# Side-chain substitutions in a minibinder against DinB

The target was the damage-inducible protein DinB from Acidobacteriota: MSRIQEIADQINEEIPATEKMLARIPDDKLDWKPHEKSMSLGQLAGHVADMYGWFDFVVGRDKLDFAEPYDYPQQFDSATLVAYLKKRVEDSHKTLQNAASDDVLNETWTLQNGDQILWQDKKNVVVRSTFGHIAHHRGQLAVYLRLLDIPVPAIYGPSADEGIM

The starting binder had 82 residues: MKKKSKYKPLPKGNIELLYSIRSFMTFVARQMIEQVPESEDTKEAEEAIEEAAALDLDKQEGQDRLFEIIIELSKFMERNKQ

Predicted complex (target, then binder):
């Protein structure tokens, strides 16, 4: 099985729990924070949704340049968070389906601001880190939901509110 | 007499991207800190991560400092690859 196919399969395995969490976010709590130093619920949720598009952004491109515009929604609610997740997943699937072989994963990806290089690494390294990043922040999102007394969906196993099924 | 700023604000979408990149870079750097022996190098990386978390990214000063920290963390990760 190709590495590209394994990435696509893992994206599909991660989506259902994320979609459930985003759909449960109350629209009047998007600015809520558990602490002054924490991301707001809206920021964290938007970040989690956006990371599903990083497979497109990293595999399908050679760089992210802060001097170029990035199309990120200015406002979210629960419905637009779910829509954004689905758009980002679709973007990533199209790019992965169009990849000719796993060789693209050995190419360099660059984070830059104009002529200033900030970070470079192999695309495969950035892709692997993206999955870990999704899991990390989604774990934070589960804690946010719990603190707001919102039922938490099962992720990798049952929660107090929900079994795996 | 006021001095002219030579800094331009990023587009709003790019500012939200800075929040995502801060989270991403601090996450990967912290993973390496936890996997390598404690040293002056890891202490400096921890301090950079904590500073990055406190930056006001709505201000040019915070954005500029974040870019410097990203470079510092990138170099830390390169030095400590296993």
């Amino acid at each position: 099985m190709s590495r590209i196919q394994e990435i696509a399969d893992q994206i599909n395995e991660e989506i259902p729990a994320t979609e459930k969490m985003l759909a449960r976010i109350p629209d009047d709590k998007l600015d809520w924070k558990p602490h002054e130093k924490s991301m707001s619920l809206g920021q964290l949720a938007g970040h989690v949704a956006d990371m599903y598009g990083w497979f497109d952004f990293v595999v399908g491109r050679d760089k992210l340049d802060f001097a170029e515009p990035y199309d990120y929604p200015q406002q979210f609610d629960s419905a637009t968070l779910v829509a954004y997740l689905k758009k980002r997943v679709e973007d990533s699937h199209k790019t992965l389906q169009n990849a000719a072989s796993d060789d693209v994963l050995n190419e360099t990806w660059t984070l830059q601001n104009g002529d200033q290089i900030l970070w470079q690494d192999k695309k495969n390294v950035v892709v692997r880190s993206t999955f870990g990043h999704i899991a990390h922040h989604r774990g934070q999102l589960a804690v946010y939901l719990r603190l707001l007394d919102i039922p938490v969906p099962a992720i990798y196993g049952p929660s107090a509110d929900e079994g795996i099924m | 007499m006021k001095k002219k700023s030579k800094y331009k604000p990023l587009p709003k979408g790019n500012i939200e991207l800075l929040y995502s990149i801060r989270s991403f870079m601090t996450f990967v750097a912290r993973q390496m800190i936890e996997q390598v022996p404690e040293s002056e190098d890891t202490k400096e990386a921890e301090e950079a991560i904590e500073e990055a978390a406190a930056l006001d990214l709505d201000k040019q000063e915070g954005q500029d400092r974040l870019f410097e920290i990203i470079i510092e963390l990138s170099k830390f990760m390169e030095r400590n690859k296993q």

The site combined a helical surface (His47, Asp50, Trp54, His133, His137), a stretch of strand and loop from Leu64 to Gln74, and strands bearing Leu111, Leu118 and Trp119. The binder laid its first helix across this site, with its third helix against Leu118 and Trp119. Every structure and binding outcome here was computed, and nothing was measured experimentally.

Each mutant was compared with the parent sequence, meaning the best design up to that point.

## 1. Positions 19, 25 and 27

Changing tyrosine 19 to leucine, methionine 25 to glutamate and phenylalanine 27 to isoleucine gave a poorer predicted binder. Met25 had rested on the target's Trp119, which Glu25 only grazed. Ile27 still met target His133, and position 19 remained marginal. The binder's Lys81 also lost its salt bridge to target Asp121. A carboxylate may be a poor replacement for methionine against an aromatic ring, but the three substitutions were not separated, and none was kept.

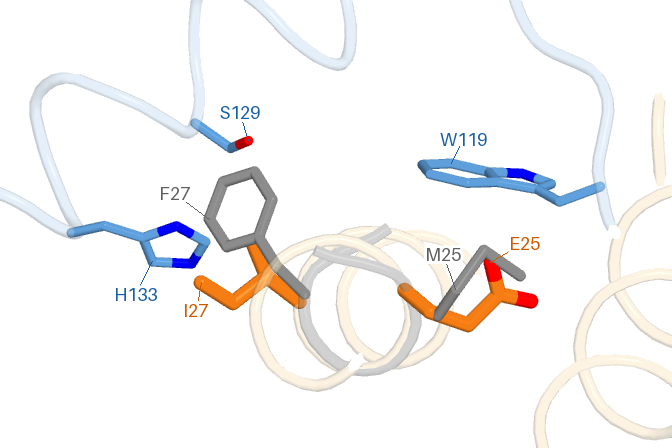
Phenylalanine 27 to isoleucine and methionine 25 to glutamate near target Trp119, Ser129 and His133, with old side chains gray, new ones orange and target residues blue. Here and below, any dashes link polar atoms that lie close in one sampled model; some don't hold up in repeat predictions, and the text doesn't count them.

## 2. Position 20

With serine 20 changed to glutamate, the binder was predicted to bind more tightly. The serine, in the first helix, had hydrogen-bonded to target His47. The longer glutamate lay against target His47 and Asp50 and reached Trp54, whose ring NH can donate a hydrogen bond to a carboxylate. The binder's Glu16 meanwhile gained hydrogen bonds to His47. These gains apparently outweighed the nearby negative charge of Asp50, and the mutant became the parent sequence.

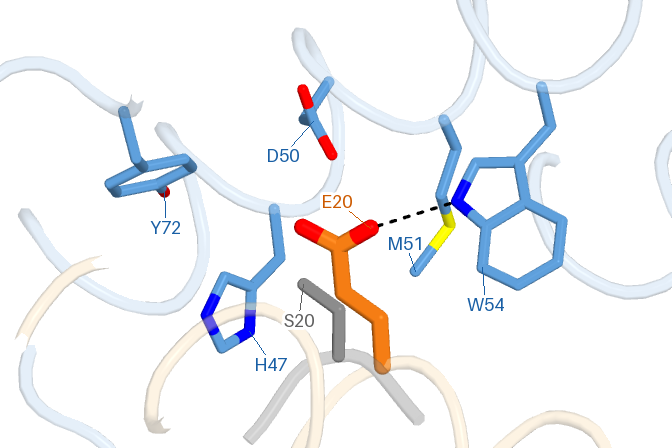
Serine 20 to glutamate among target His47, Asp50, Met51, Trp54 and Tyr72.

## 3. Position 23

Substituting serine 23 to aspartate left predicted binding about the same. Asp23 retained the serine's hydrogen bond to target His137, added one to His47 and touched Met51. However, the binder's Glu16 lost hydrogen bonds to target Gln43 and His47 and sat close to the like-charged Asp50. Gains and losses may have cancelled, and the parent sequence was retained.

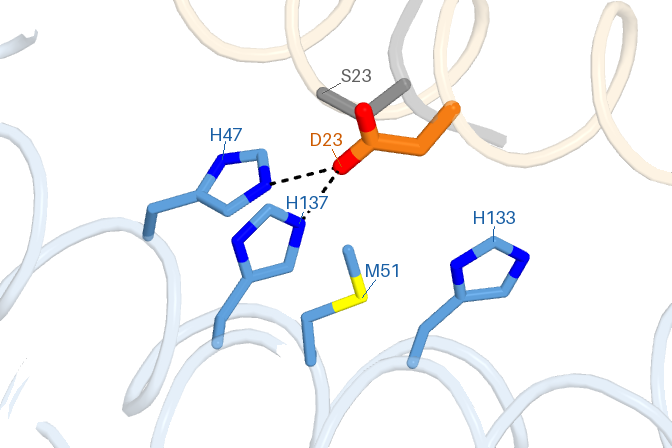
Serine 23 to aspartate beside target His47, Met51, His133 and His137.

## 4. Positions 13 and 27

The calculation disfavored glycine 13 to arginine combined with phenylalanine 27 to arginine. Both original residues had made only slight contact in the parent sequence. Arg13 reached target Gln74, and Arg27 lay on Gly132 and His133, but neither formed a salt bridge. Bringing charged groups to the interface without partners may have cost more than the added contact returned. Both were dropped.

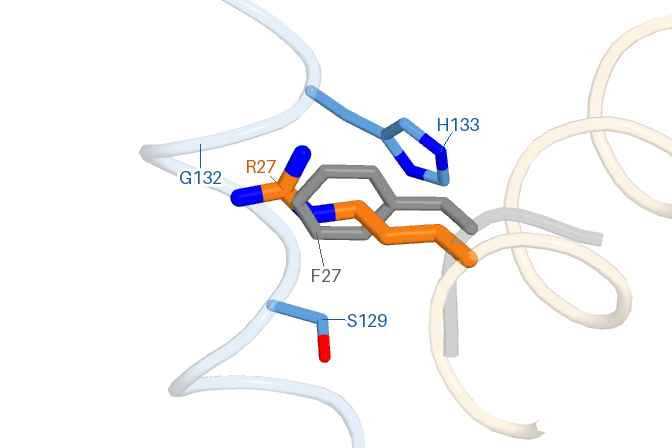
Phenylalanine 27 to arginine near target Ser129, Gly132 and His133.

## 5. Position 1

The modelled interaction got weaker on changing methionine 1 to serine. Neither residue, at the binder's N-terminal tip, touched the target consistently, so the contacts did not explain the result. Met1 stayed.

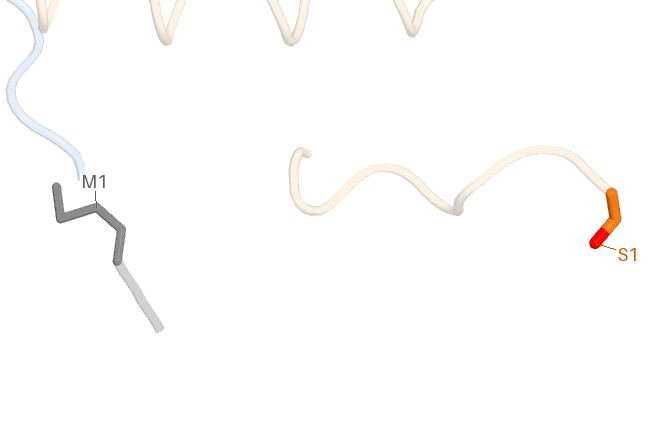
Methionine 1 to serine, with no target residue close enough to be drawn.

## 6. Positions 1 and 70

Methionine 1 to alanine, together with isoleucine 70 to valine, made binding less likely by the model. Position 1 again had no stable contact. In the third helix, Val70 met target Leu118 as isoleucine had, though with a smaller side chain. Farther away, the binder's Glu16 lost its hydrogen bonds to target Gln43 and His47. Either substitution could have been responsible, and neither was retained.

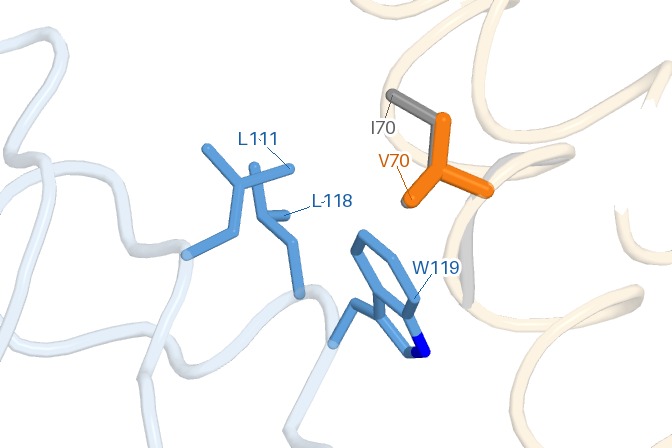
Isoleucine 70 to valine near target Leu111, Leu118 and Trp119.

## 7. Position 16

The mutant carrying glutamate 16 to methionine was predicted to bind far more weakly, and it was discarded. Near the start of the first helix, Glu16 had hydrogen-bonded to target Gln43 and His47 while resting on Tyr72. Methionine touched the same residues but made no hydrogen bonds. This suggested that the polar patch needed a good hydrogen-bond acceptor, and that filling the space was not enough.

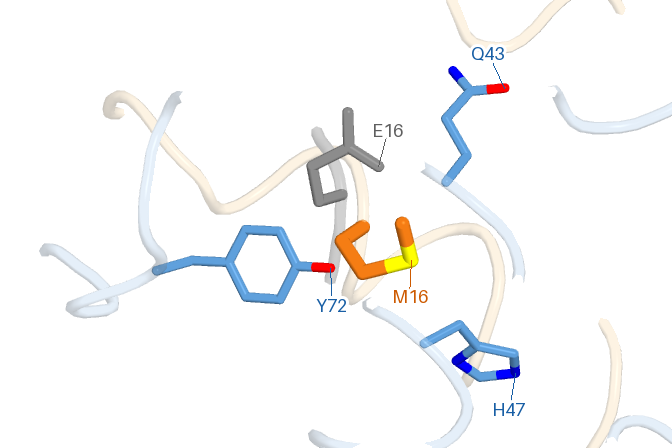
Glutamate 16 to methionine beside target Gln43, His47 and Tyr72.

## 8. Position 16

Changing glutamate 16 to tyrosine produced a poorer predicted binder. The ring kept contact with target Tyr72, but the hydrogen bonds to Gln43 and His47 disappeared. The tyrosine hydroxyl, held at the end of a rigid ring, probably could not reach where the carboxylate had sat. Glu16 remained.

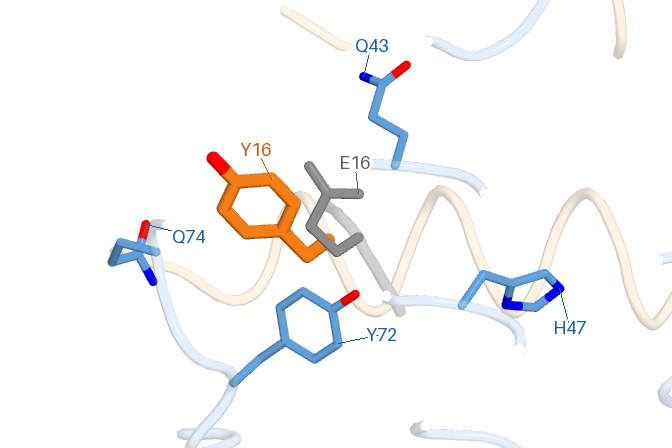
Glutamate 16 to tyrosine near target Gln43, His47, Tyr72 and Gln74.

## 9. Positions 19 and 68

Tyrosine 19 to lysine, paired with glutamate 68 to aspartate, was favored by the calculation, and both entered the parent sequence. Tyr19 had leaned on target His47, whereas Lys19 only brushed Gln43. Position 68, in the third helix, had no lasting contact in either form.

The gains appeared in the binder's N-terminal loop. Tyr7 gave up a hydrogen bond to target Gln116 and settled on Asn113, while Lys8 met target Ala67 and made a backbone hydrogen bond to Asn113. Any benefit thus looked indirect and could not be assigned to either substitution.

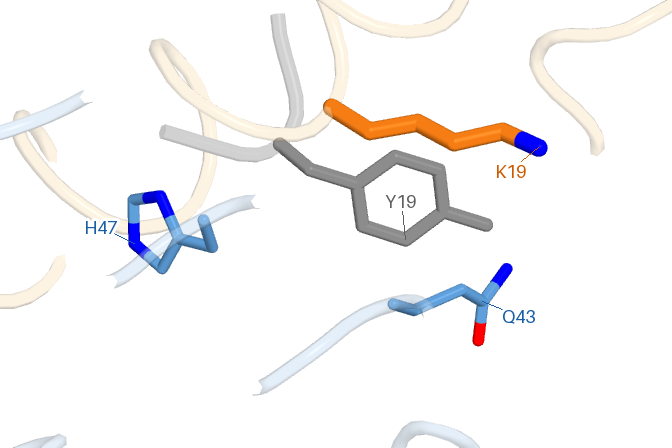
Tyrosine 19 to lysine near target Gln43 and His47.

## 10. Positions 13, 23 and 28

Glycine 13 to glutamate, serine 23 to aspartate and valine 28 to leucine together made little difference to the modelled interaction. Glu13 touched target Pro69, and Leu28 reached Trp119, where valine had only skimmed Ser129. Asp23 held the hydrogen bond to target His137, but the one to His133 became a simple contact. The added packing brought no net gain, and the parent sequence stood.

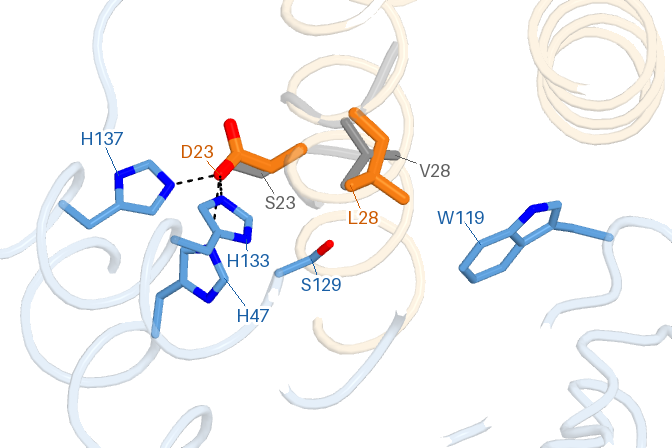
Serine 23 to aspartate and valine 28 to leucine near target His47, Trp119, Ser129, His133 and His137.

## 11. Positions 13 and 23

With glycine 13 to glutamate and serine 23 to aspartate, the mutant was about as likely to bind as the parent sequence, by the model. Glu13 again met target Pro69. Asp23 touched His137 but made neither of the serine's hydrogen bonds to His133 and His137, hinting that those bonds were not decisive. The pair was not adopted.

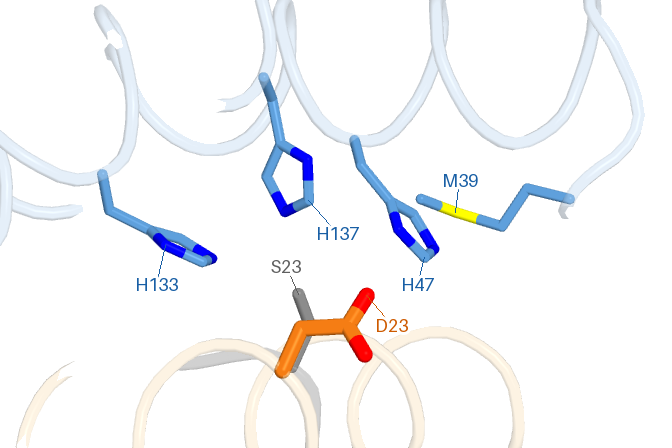
Serine 23 to aspartate near target Met39, His47, His133 and His137.

## 12. Position 23

Serine 23 to aspartate, alone in the current parent sequence, again left predicted binding essentially unchanged. This time aspartate hydrogen-bonded to both target His133 and His137, as serine had. The two small polar residues appeared interchangeable beside these histidines, and serine was kept.

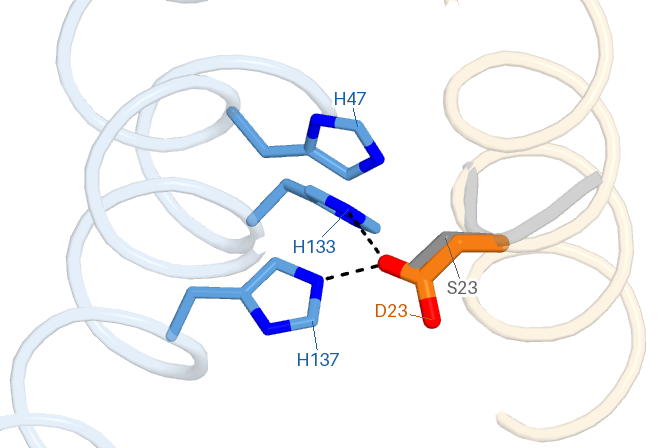
Serine 23 to aspartate beside target His47, His133 and His137.

## 13. Positions 5, 23 and 28

The modelled interaction got stronger with serine 5 to isoleucine, serine 23 to aspartate and valine 28 to leucine, and all three were carried forward. Ser5 had made no regular contact from the N-terminal loop, whereas Ile5 lay against target Gln116. Asp23 hydrogen-bonded to target His137 but not His133. Leu28 extended beyond the valine's reach to target Trp119 and Val125, and the binder's Met25 gained contact with Leu111.

Broader nonpolar packing was a plausible cause. Asp23 and Leu28 had brought no gain alongside Glu13 in mutant 10, so Ile5 may have mattered, but it was never tested alone.

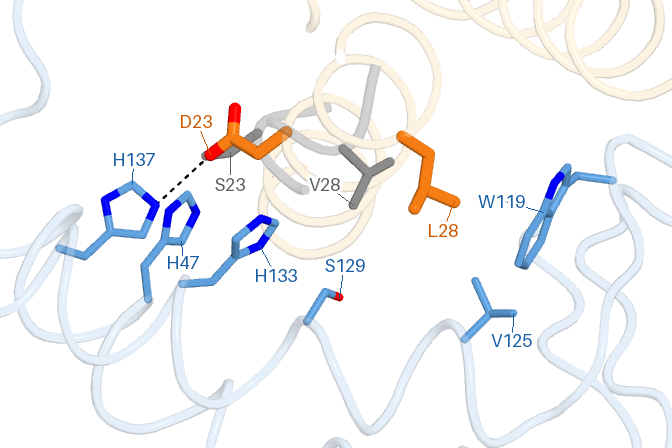
Serine 23 to aspartate and valine 28 to leucine near target Trp119, Val125, His133 and His137.

## 14. Position 24

Substituting phenylalanine 24 to lysine was predicted to weaken binding. From the first helix, the phenyl ring had contacted target Trp54, Trp119, Val126, Ser129 and His133. Lysine still touched Trp54 and Val126 and hydrogen-bonded to Thr130 and the Val126 backbone, but it lost the rest. The binder's Ile5 and Lys8 also lost contacts. The new bonds probably could not repay the cost of placing a charge in a largely nonpolar pocket, and Phe24 stayed.

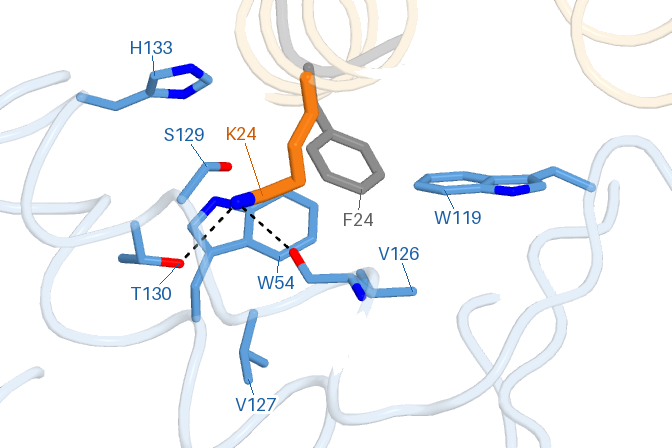
Phenylalanine 24 to lysine among target Trp54, Trp119, Val126, Ser129, Thr130 and His133.

## 15. Position 9

Proline 9 to valine was neither favored nor disfavored by the calculation, and it was not kept. Proline had just grazed target Ala67, and valine made no consistent contact. The binder's Tyr7 and Lys8 released target Asn113, while its Lys12 gained a hydrogen bond to the Gln74 backbone. The N-terminal region seemed able to trade one attachment for another.

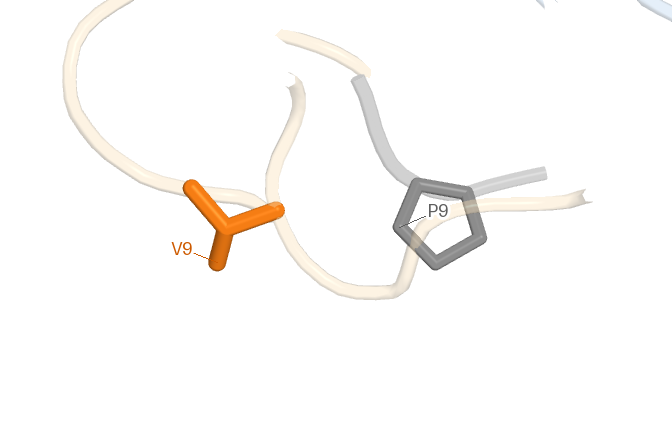
Proline 9 to valine, with no target residue near enough to be drawn.

## 16. Positions 16 and 17

Combining glutamate 16 to lysine with leucine 17 to arginine gave a mutant less likely to bind, by the model. Lys16 formed a salt bridge with target Asp50 but lacked the hydrogen bond to His47. Leu17 had nestled against target Leu64, Phe66 and Tyr70. Arginine hydrogen-bonded to Tyr70, lost Phe66 and brought its charge close to the target's Arg88. Repulsion and charge burial may have outweighed the salt bridge, though the substitutions were not separated. Neither was retained.

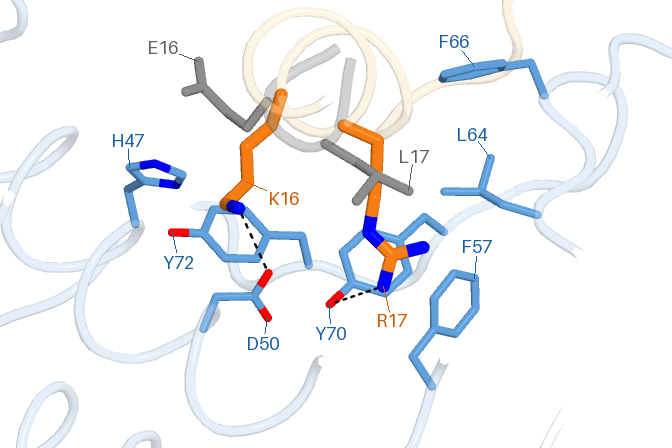
Leucine 17 to arginine and glutamate 16 to lysine near target His47, Asp50, Leu64, Phe66 and Tyr70.

## 17. Position 17

Leucine 17 to phenylalanine yielded a poorer predicted binder. The ring kept the leucine's contacts with target Leu64, Phe66 and Tyr70 and added Trp54 and Phe57, so lost contact did not account for the result. Like arginine, phenylalanine may have been too large to sit comfortably in this pocket. Leu17 was retained.

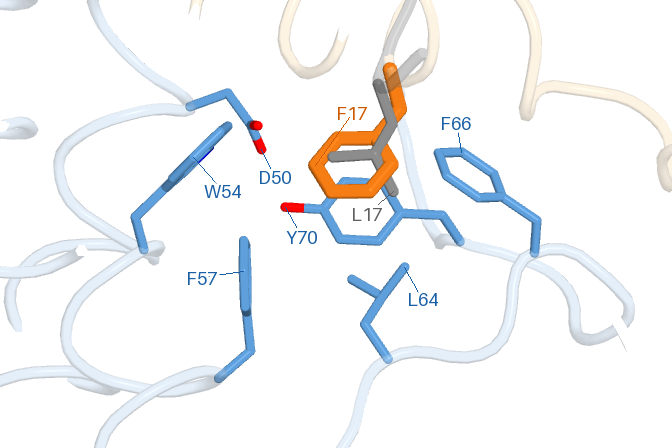
Leucine 17 to phenylalanine among target Trp54, Phe57, Leu64, Phe66 and Tyr70.

## 18. Positions 16, 27 and 28

A mutant with glutamate 16 to lysine, phenylalanine 27 to valine and leucine 28 to phenylalanine was predicted to bind more weakly. Lys16 hydrogen-bonded to the backbone of target Gln74 instead of to His47. Val27 kept target His133 but lost Ser129, which Phe28 picked up alongside Trp119 and Val125. The binder's Glu20 lost its packing on Trp54, and Met25 left Leu111. The outcome matched the other replacements of Glu16, although any of the three substitutions could have contributed. None was kept.

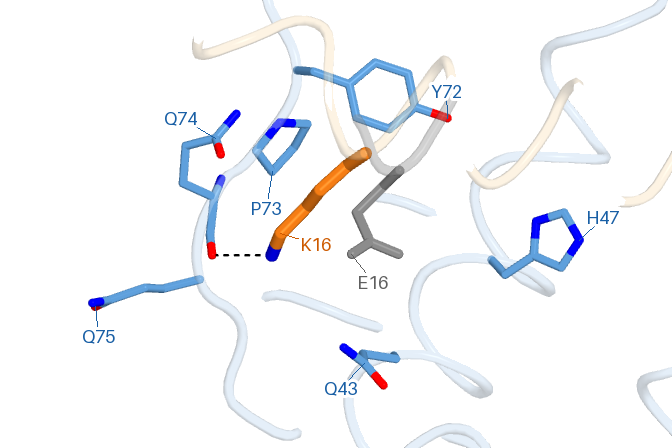
Glutamate 16 to lysine near target Gln43, His47, Tyr72 and Gln74.

## The final design

The best design overall was mutant 13: MKKKIKYKPLPKGNIELLKEIRDFMTFLARQMIEQVPESEDTKEAEEAIEEAAALDLDKQEGQDRLFDIIIELSKFMERNKQ

It carried serine 5 to isoleucine, tyrosine 19 to lysine, serine 20 to glutamate, serine 23 to aspartate, valine 28 to leucine and glutamate 68 to aspartate. It was a far better predicted binder than the starting design, and its interface was modelled with confidence.

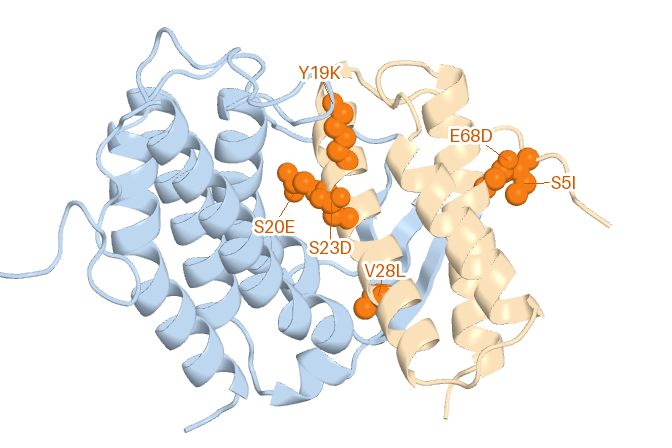
The whole final complex, with the target pale blue, the binder pale orange and side chains that differ from the start as orange spheres.

## What the predictions favored against DinB

The predictions favored a first helix with nonpolar packing next to an acidic, hydrogen-bonding edge. On that edge, the clearest preferences were glutamate at binder position 16, facing target His47, and glutamate at 20, reaching target Trp54. Position 23 accepted serine or aspartate beside target His137.

For packing, the calculation preferred leucine at 17 against target Leu64, Phe66 and Tyr70, and phenylalanine at 24 between target Trp54 and Trp119. Ile5, Lys19, Met25, Phe27, Leu28, Asp68 and Ile70 belonged to the best design, but were varied only in combinations. Other binder contacts were never tested by substitution: Asn14 hydrogen-bonded to the target's loop backbone, Ile21 lay on Trp54 and Phe66, Phe67 and Ile71 covered Leu118, and Lys81 paired with Asp121.

The predictions argued against replacing Glu16, enlarging Leu17 or putting a positive charge at 24. They also disfavored both mutants that replaced Met1, for no visible reason. Extra contacts, even a new salt bridge, did not reliably improve predicted binding when they displaced a side chain already suited to its surroundings.